# Peptide Deformylase and a Two-Helix Minibinder: A Study in Side-Chain Replacement

The target was peptide deformylase from a member of the Chloroflexota, an enzyme that removes the formyl group from the first methionine of new bacterial proteins. The chain shown may be one domain of it.

Target sequence: MAILEMRILPDPILRRKAIKIAKITPQLKKLVENMVETMRDQSGVGLAANQVGSLQKVAVIETPDMEEPMVLINPEIMKTEGERQVIEGCLSVPGWRGTVNRSEKVRVKAMGLDGKTYRLNAEDLLAQALEHEIDHLNGILYIDHLANHESLWKISEHAEEDDEFEDEDDEAEEPADSAAAEVSATSSED

Experiment played no part here: structures and binding effects alike were computed.

The binder was a 66-residue minibinder with two helices.

Starting design: SREALREAFRRFIRQLFFFFEQLRQIMRRGPDDEAGRRFARQLIEEMVQFIKAFLRRLRREERRQQ

This is the structural model for those sequences.
Amino acid sequence: MAILEMRILPDPILRRKAIKIAKITPQLKKLVENMVETMRDQSGVGLAANQVGSLQKVAVIETPDMEEPMVLINPEIMKTEGERQVIEGCLSVPGWRGTVNRSEKVRVKAMGLDGKTYRLNAEDLLAQALEHEIDHLNGILYIDHLANHESLWKISEHAEEDDEFEDEDDEAEEPADSAAAEVSATSSED
Amino acid sequence: SREALREAFRRFIRQLFFFFEQLRQIMRRGPDDEAGRRFARQLIEEMVQFIKAFLRRLRREERRQQ
Repeated sequence: MAILEMRILPDPILRRKAIKIAKITPQLKKLVENMVETMRDQSGVGLAANQVGSLQKVAVIETPDMEEPMVLINPEIMKTEGERQVIEGCLSVPGWRGTVNRSEKVRVKAMGLDGKTYRLNAEDLLAQALEHEIDHLNGILYIDHLANHESLWKISEHAEEDDEFEDEDDEAEEPADSAAAEVSATSSED
Repeated sequence: SREALREAFRRFIRQLFFFFEQLRQIMRRGPDDEAGRRFARQLIEEMVQFIKAFLRRLRREERRQQ
């Protein structure tokens, strides 16, 4: 198992559409395994493959009520119902959160690692996570759905751009997760 | 398994710490920040949903042991 490199803005891979997966290979299973470990390492509830440098149409989701990660191969939103405003963050947009418009309920079709197609109806956190991750696979980021221009908020008030927080020791920030309503890491020292 | 549940609990706790820190930062803006109050309300609702989700996991685990 390996922790994969997180791709962040302005990396152009985040705007690419993922390529539909035709066949479930050992390499795909390994990618999924590494994506789950990367998601968990970053305290996220979801991760899309292009966030880790792969253009394969696959995502993983693990909400707190799940006993094991959900694997979504070639996921597709079949239906949406309702609209609500929620707070989101993204591991690929570190240090920020925003209020975005999302559906209240979604119906999704996807394939699992067993090659079988499944369908699910989701609401609440899972619905939000599904829309967020499927957007990634279409090159769409949560900032494309901001309720208004003032809906984007910086997580740390001491945004010390010159702090060199990547110096390797003095703090651990947990960046915003790629999934719904998740906060980026508490990256600030106060 | 019990180890899997312990790992899930640790992840859940880390996620809760992220929620609390963001709430603290919003509260520093003071009472006149309408955008901050909206963020705080939304954040609290997401925290509640997050907690409810984990509690459902715990209830399932408890039933299996009985």

The site combined a strand surface (Arg84 to Ile87, Arg97, Thr99, Trp153) with loops around Ser43, Pro64 and Ile155. Pro64 lay beside an acidic stretch, Asp65 to Glu67. In the starting model, helix 2 of the binder set Phe39 and Leu43 on target Ile87, Phe50 and Phe54 near Pro64, and Arg56, Arg57, Arg60 and Arg64 along the acidic loop. Helix 1 contributed Arg11, Arg14, Gln22, Gln25 and Arg29. Each mutant below was compared with the running best, at first the starting design.

## Phenylalanine 50 to lysine, phenylalanine 54 to methionine

It seems that phenylalanine 50 to lysine and phenylalanine 54 to methionine, placed together in the running best, were strongly unfavorable to predicted binding. Both residues sat on helix 2, Phe50 against target Val45, Pro64 and Leu125, and Phe54 against Pro64. The mutant's pose was too uncertain to read new contacts. A charged lysine probably suited that greasy pocket poorly, though the edits were not separated. The running best stood.

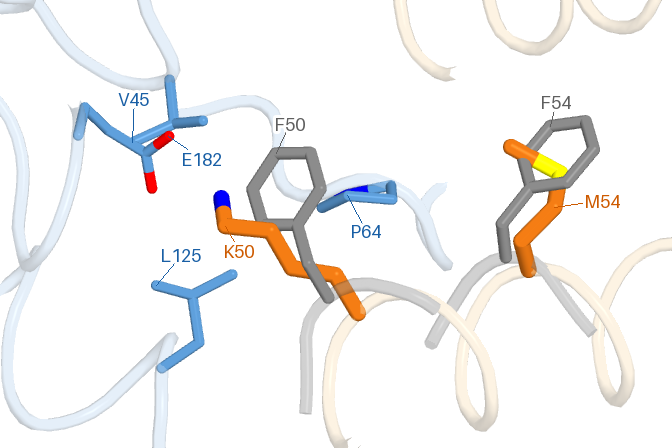
Phenylalanine 50 to lysine and phenylalanine 54 to methionine, laid onto the earlier pose, near target Val45, Pro64, Leu125 and Glu182; old side chains are gray, new ones orange and target residues blue. Throughout, dashed lines are the polar contacts of just the one model drawn; only those that persist from model to model count as bonds in the text.

## Glutamate 21 to histidine, arginine 57 to tyrosine

Taken together, glutamate 21 to histidine and arginine 57 to tyrosine appeared to disfavor predicted binding by a wide margin. Glu21, on helix 1, had no steady target contact. Arg57, on helix 2, lay against target Asp65 and Glu67, and its side chain hydrogen-bonded to the backbone of Met66. Tyrosine lacks the positive charge that suits this acidic loop, a likely but unisolated cause. The mutant was not carried forward.

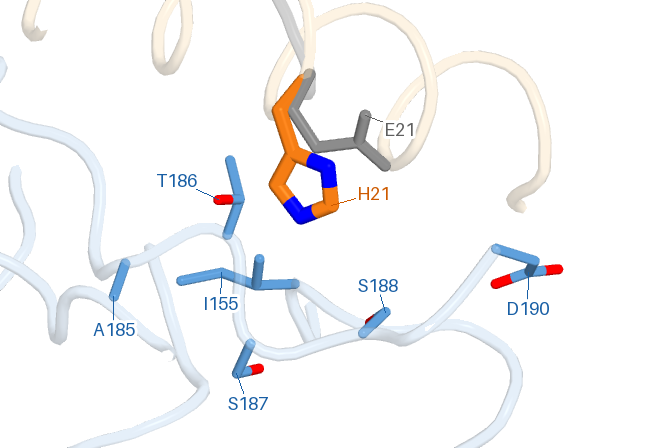
Glutamate 21 to histidine, laid onto the earlier pose, near target Ile155, Ala185, Ser187 and Asp190.

## Phenylalanine 50 to glutamine

Phenylalanine 50 to glutamine appeared to impair predicted binding to the target severely. This was the only change, so the loss belonged to position 50. Phe50 had packed on target Val45, Pro64 and Leu125; glutamine offers a polar group in place of an aromatic ring, which probably fits those nonpolar neighbors less well. No dependable pose showed where it went. The starting design remained the running best.

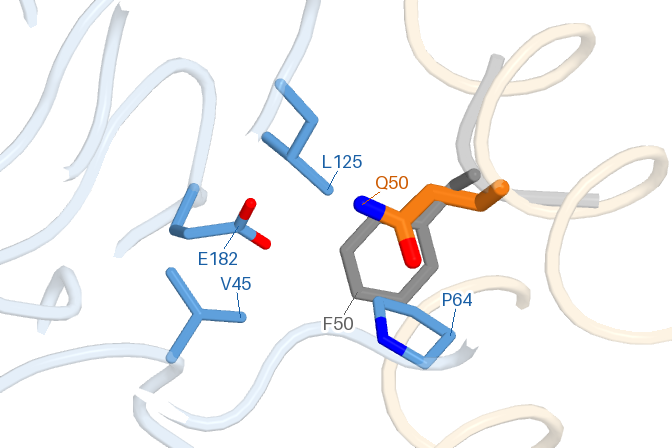
Phenylalanine 50 to glutamine, laid onto the earlier pose, near target Val45, Pro64, Leu125 and Glu182.

## Phenylalanine 54 to glycine

It seems that phenylalanine 54 to glycine, when placed in the running best, was highly unfavorable to predicted binding. One turn beyond Phe50 on helix 2, Phe54 had packed on target Pro64. Glycine has no side chain to cover that proline, the probable reason for the loss, although the mutant's own contacts could not be trusted. The running best did not change.

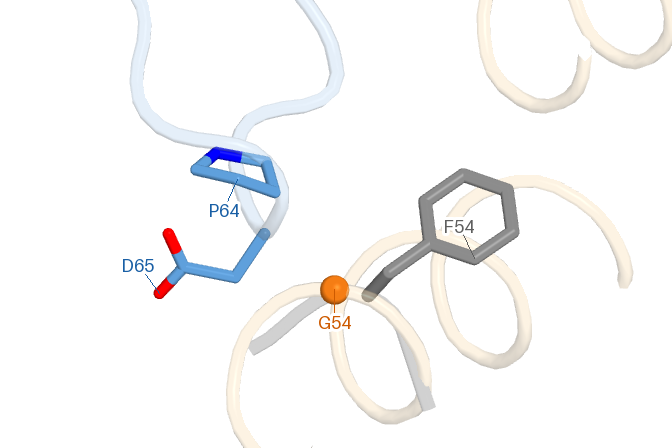
Phenylalanine 54 to glycine, laid onto the earlier pose, near target Pro64 and Asp65.

## Arginine 24 to aspartate, arginine 56 to isoleucine

Taken together, arginine 24 to aspartate and arginine 56 to isoleucine appeared to disfavor predicted binding strongly. Arg24, on helix 1, had no steady contact with the target, whereas Arg56, on helix 2, formed a salt bridge with target Asp65. Uncharged isoleucine cannot keep that salt bridge, which may explain part of the loss; the share due to position 24 is unknown. The mutant was set aside.

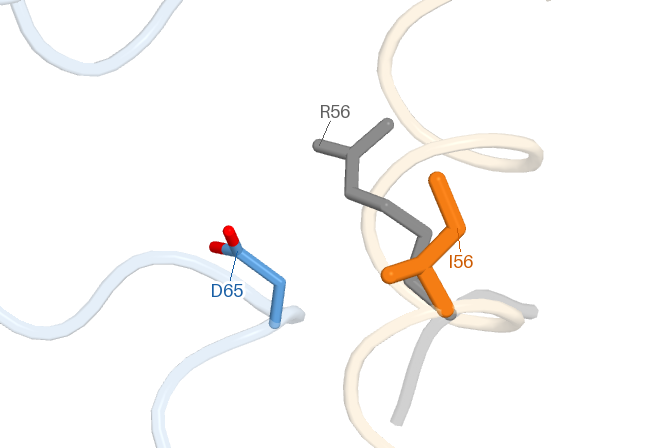
Arginine 56 to isoleucine, laid onto the earlier pose, near target Asp65.

## Phenylalanine 17 to arginine, glutamate 45 to arginine

Phenylalanine 17 to arginine and glutamate 45 to arginine together appeared to improve predicted binding to the target, by a plain margin. Neither position, on helix 1 and helix 2 respectively, held a steady target contact before or after. The pose shifted, and the side chain of binder Glu46 gained a hydrogen bond to the backbone of target Ile87. The contacts do not otherwise explain the gain, nor which edit mattered. This mutant became the running best.

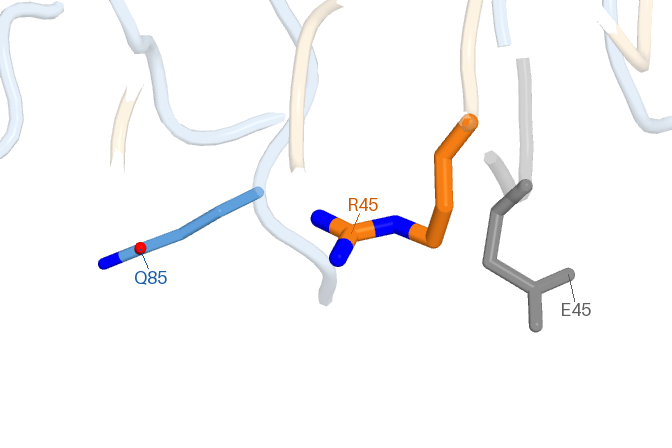
Glutamate 45 to arginine, near target Gln85.

## Phenylalanine 19 to glutamine

It seems that phenylalanine 19 to glutamine, when placed in the running best, was very favorable to predicted binding. Phe19, on helix 1, had only grazed target Ser184, and Gln19 made no steady contact. Elsewhere, binder Phe12 came to rest on target Pro64, and Glu46 exchanged its hydrogen bond at Ile87 for a salt bridge with Arg97; Gln42 lost its packing on Ile87. A polar side chain may simply suit a position with so little to bury it. The edit was kept, giving a new running best.

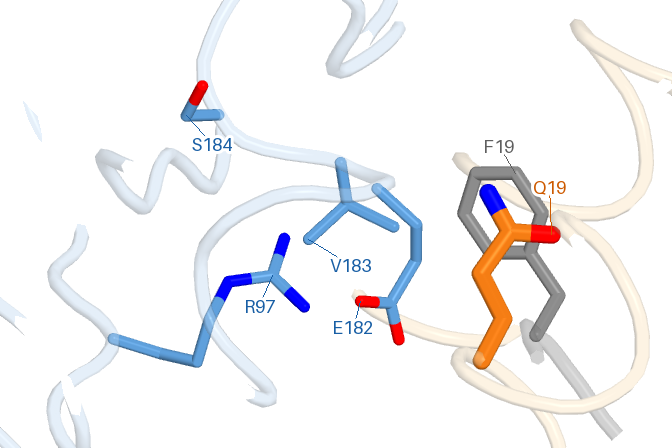
Phenylalanine 19 to glutamine, near target Arg97, Glu182, Val183 and Ser184.

## Glutamate 21 to glutamine, arginine 28 to glutamine, phenylalanine 39 to valine, phenylalanine 50 to valine

Taken together, these four edits appeared to disfavor predicted binding heavily. On helix 1, Glu21 and Arg28 had made only marginal contacts, with target Ala159 and with Glu161 and Asp163. On helix 2, Phe39 had covered Ile87, Arg97, Gly98 and Trp153, while Phe50 held its place by Val45, Pro64 and Leu125. Valine is nonpolar but smaller than phenylalanine, so lost coverage is a plausible cause. No reliable pose emerged, and the running best stayed.

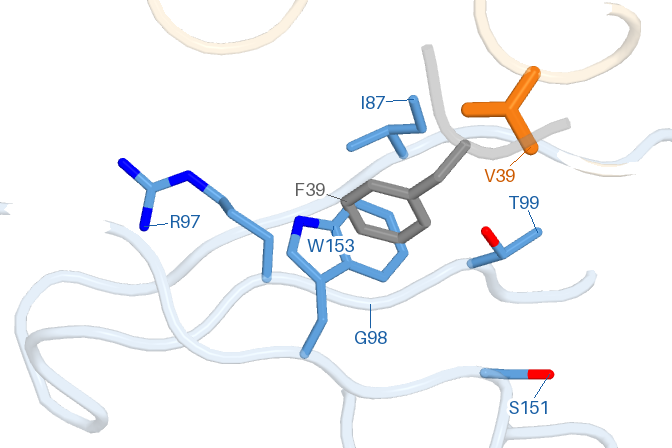
Phenylalanine 39 to valine, near target Ile87, Arg97, Gly98 and Trp153.

## Glutamine 25 to leucine, arginine 28 to lysine, phenylalanine 50 to aspartate, arginine 64 to phenylalanine

Together, these four edits appeared to impair predicted binding to the target greatly. Gln25, on helix 1, had hydrogen-bonded through its side chain to the backbone of target Ser156; Arg28 was peripheral. On helix 2, Phe50 filled its nonpolar pocket and Arg64 paired with target Glu67. The mutant probably suffered from losing polar and charged partners while placing a charge at position 50, but the blame cannot be divided. It was not adopted.

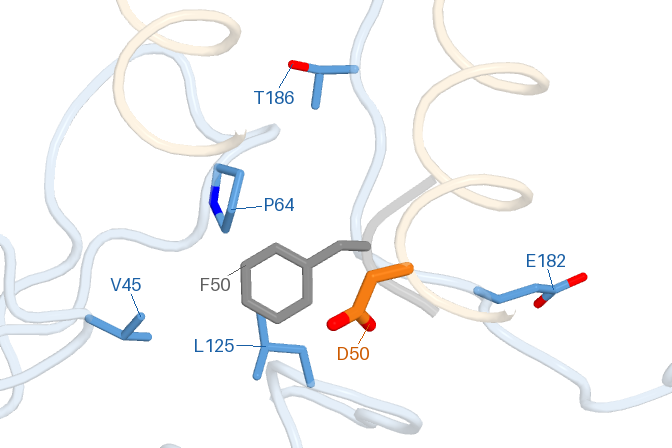
Phenylalanine 50 to aspartate, near target Val45, Pro64, Leu125 and Glu182.

## Glutamate 46 to glutamine, alanine 53 to leucine

It seems that glutamate 46 to glutamine and alanine 53 to leucine, placed together in the running best, were inconsequential for predicted binding. Both lay on helix 2. Gln46 gave up the salt bridge with target Arg97 but hydrogen-bonded to the backbone of Ile87. Leu53 kept Ala53's packing on Pro64 and Asp65 and added Leu125. Phe12, however, lost Pro64, so gains and losses may have offset each other. The running best was retained.

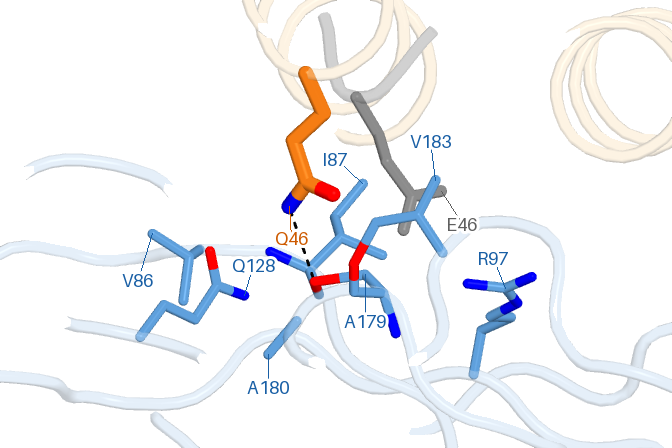
Glutamate 46 to glutamine, near target Val86, Ile87, Arg97 and Gln128.

## Phenylalanine 18 to glycine, arginine 29 to lysine

Taken together, phenylalanine 18 to glycine and arginine 29 to lysine appeared to disfavor predicted binding, plainly though not drastically. Both lay on helix 1. Phe18 had packed on target Ser43 and Glu182, and Gly18 kept only a trace of the latter. Arg29's hydrogen bond to the backbone of Lys154 gave way to a faint contact between Lys29 and Trp153. New packing by Ile26 on Trp153 and Gln42 on Ile87 evidently did not compensate. The mutant was dropped.

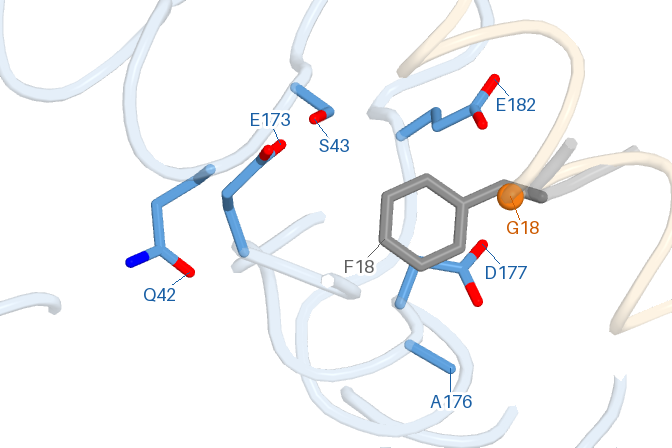
Phenylalanine 18 to glycine, near target Ser43, Ala176, Asp177 and Glu182.

## Arginine 11 to glutamate, isoleucine 13 to phenylalanine, phenylalanine 18 to leucine, arginine 45 to isoleucine

These four edits together appeared to impair predicted binding to the target badly. On helix 1, Arg11 had bridged to target Glu62 despite lying near Arg40, Ile13 had no steady contact, and Phe18 packed on Ser43 and Glu182. On helix 2, Arg45 had paired with Asp190. Glutamate 11 would face Glu62 with like charge, and isoleucine 45 could not pair with Asp190; either may have contributed. The running best was unaltered.

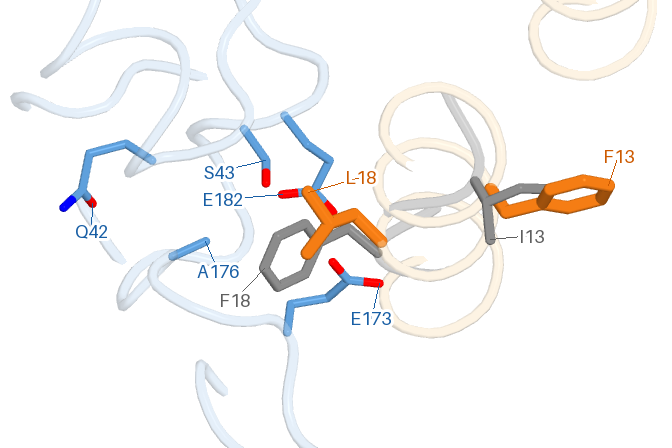
Phenylalanine 18 to leucine and isoleucine 13 to phenylalanine, laid onto the earlier pose, near target Ser43, Ala176 and Glu182.

## Glutamine 22 to alanine, glutamine 25 to phenylalanine, glutamate 46 to aspartate, arginine 57 to asparagine

It seems that these four edits, placed together in the running best, were strongly unfavorable to predicted binding. On helix 1, Gln22 had hydrogen-bonded to target Arg97 and Gln25 to the backbone of Ser156. On helix 2, Glu46 had paired with Arg97, and Arg57 had served the acidic loop. Losing several polar partners at once probably hurt, but no single edit can be held responsible. The mutant was passed over.

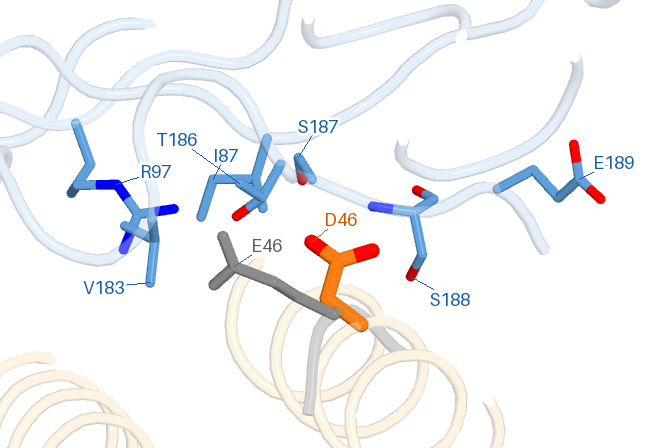
Glutamate 46 to aspartate, laid onto the earlier pose, near target Ile87, Arg97, Val183 and Ser187.

## Phenylalanine 18 to tryptophan, arginine 28 to histidine, glutamate 46 to glutamine, phenylalanine 50 to methionine

Taken together, these four edits appeared to be neutral for predicted binding. The pose shifted: Trp18 packed on target Arg97, Ile155 and Ala176, His28 made no steady contact, and Gln46 again hydrogen-bonded to the backbone of Ile87. Met50 retained Leu125 but not Val45 or Pro64, while Gln49 joined it on Leu125. Methionine is nonpolar, which may be why it was tolerated in this company. The running best was kept.

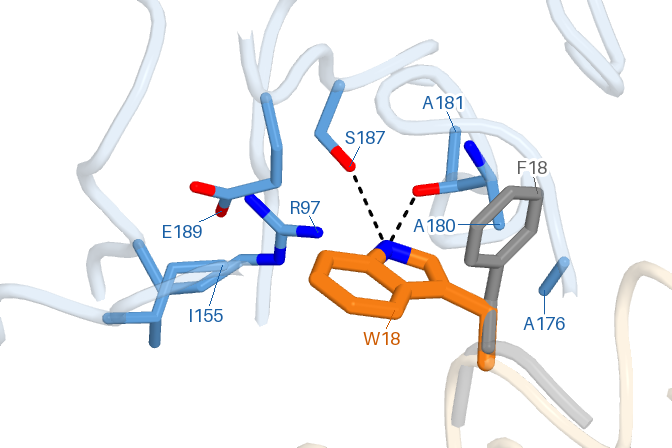
Phenylalanine 18 to tryptophan, near target Arg97, Ile155, Ala176 and Ala180.

## Glutamine 15 to isoleucine, isoleucine 26 to valine, glutamine 42 to leucine, glutamate 46 to glutamine

Together, these four edits appeared to improve predicted binding to the target, by a plain margin. On helix 1, Ile15 kept its packing on target Ser43, while Val26 merely brushed Ile155. On helix 2, Leu42 traded Gln42's hydrogen bond to Thr99 for packing on Gln85 and Ile87, and Gln46 packed on Val86 and Ile87 and hydrogen-bonded to the latter's backbone. Added nonpolar cover over Ile87 may have helped, though no edit was isolated. The mutant became the running best.

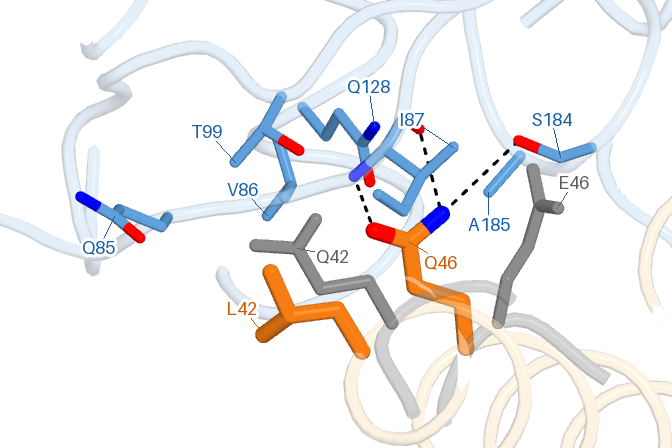
Glutamate 46 to glutamine and glutamine 42 to leucine, near target Gln85, Val86, Ile87 and Thr99.

## The final design

This last mutant was the overall best, predicted to bind far better than the starting design.

Final design: SREALREAFRRFIRILRFQFEQLRQVMRRGPDDEAGRRFARLLIRQMVQFIKAFLRRLRREERRQQ

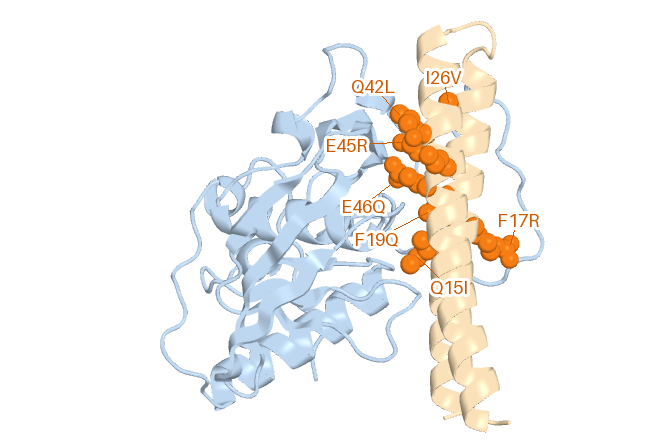
The whole final complex, with the target pale blue, the binder pale orange and the side chains that differ from the start shown as orange spheres.

## What this target wants from a binder

The predictions favor a nonpolar core on helix 2. Position 50 wants a large nonpolar side chain: glutamine alone was very costly, mutants carrying lysine, aspartate or valine also fell far, and methionine was tolerated only among other edits. Position 54 needs bulk over target Pro64, since glycine alone failed badly in the predictions. Phe39 and Leu43 cover target Ile87, and leucine 42 may strengthen that patch.

Along target Asp65 to Glu67, arginines at 56, 57, 60 and 64 suit the acidic surface. Mutants that replaced 56, 57 or 64 were all predicted far worse, but always with other edits; position 60 was never tested. At position 46, glutamine appeared in neutral and improved mutants, so the salt bridge with Arg97 seems dispensable.

On helix 1, the polar contacts of Gln22, Gln25 and Arg29 are worth keeping, though their separate value is unproven. Position 18 appears to favor an aromatic side chain, again on evidence from combined edits. Position 19 gives the clearest gain: where an aromatic residue barely meets the target, a polar one may serve better. Above all, the predictions advise against putting charge or polarity into the pocket at position 50, or stripping cover from Pro64.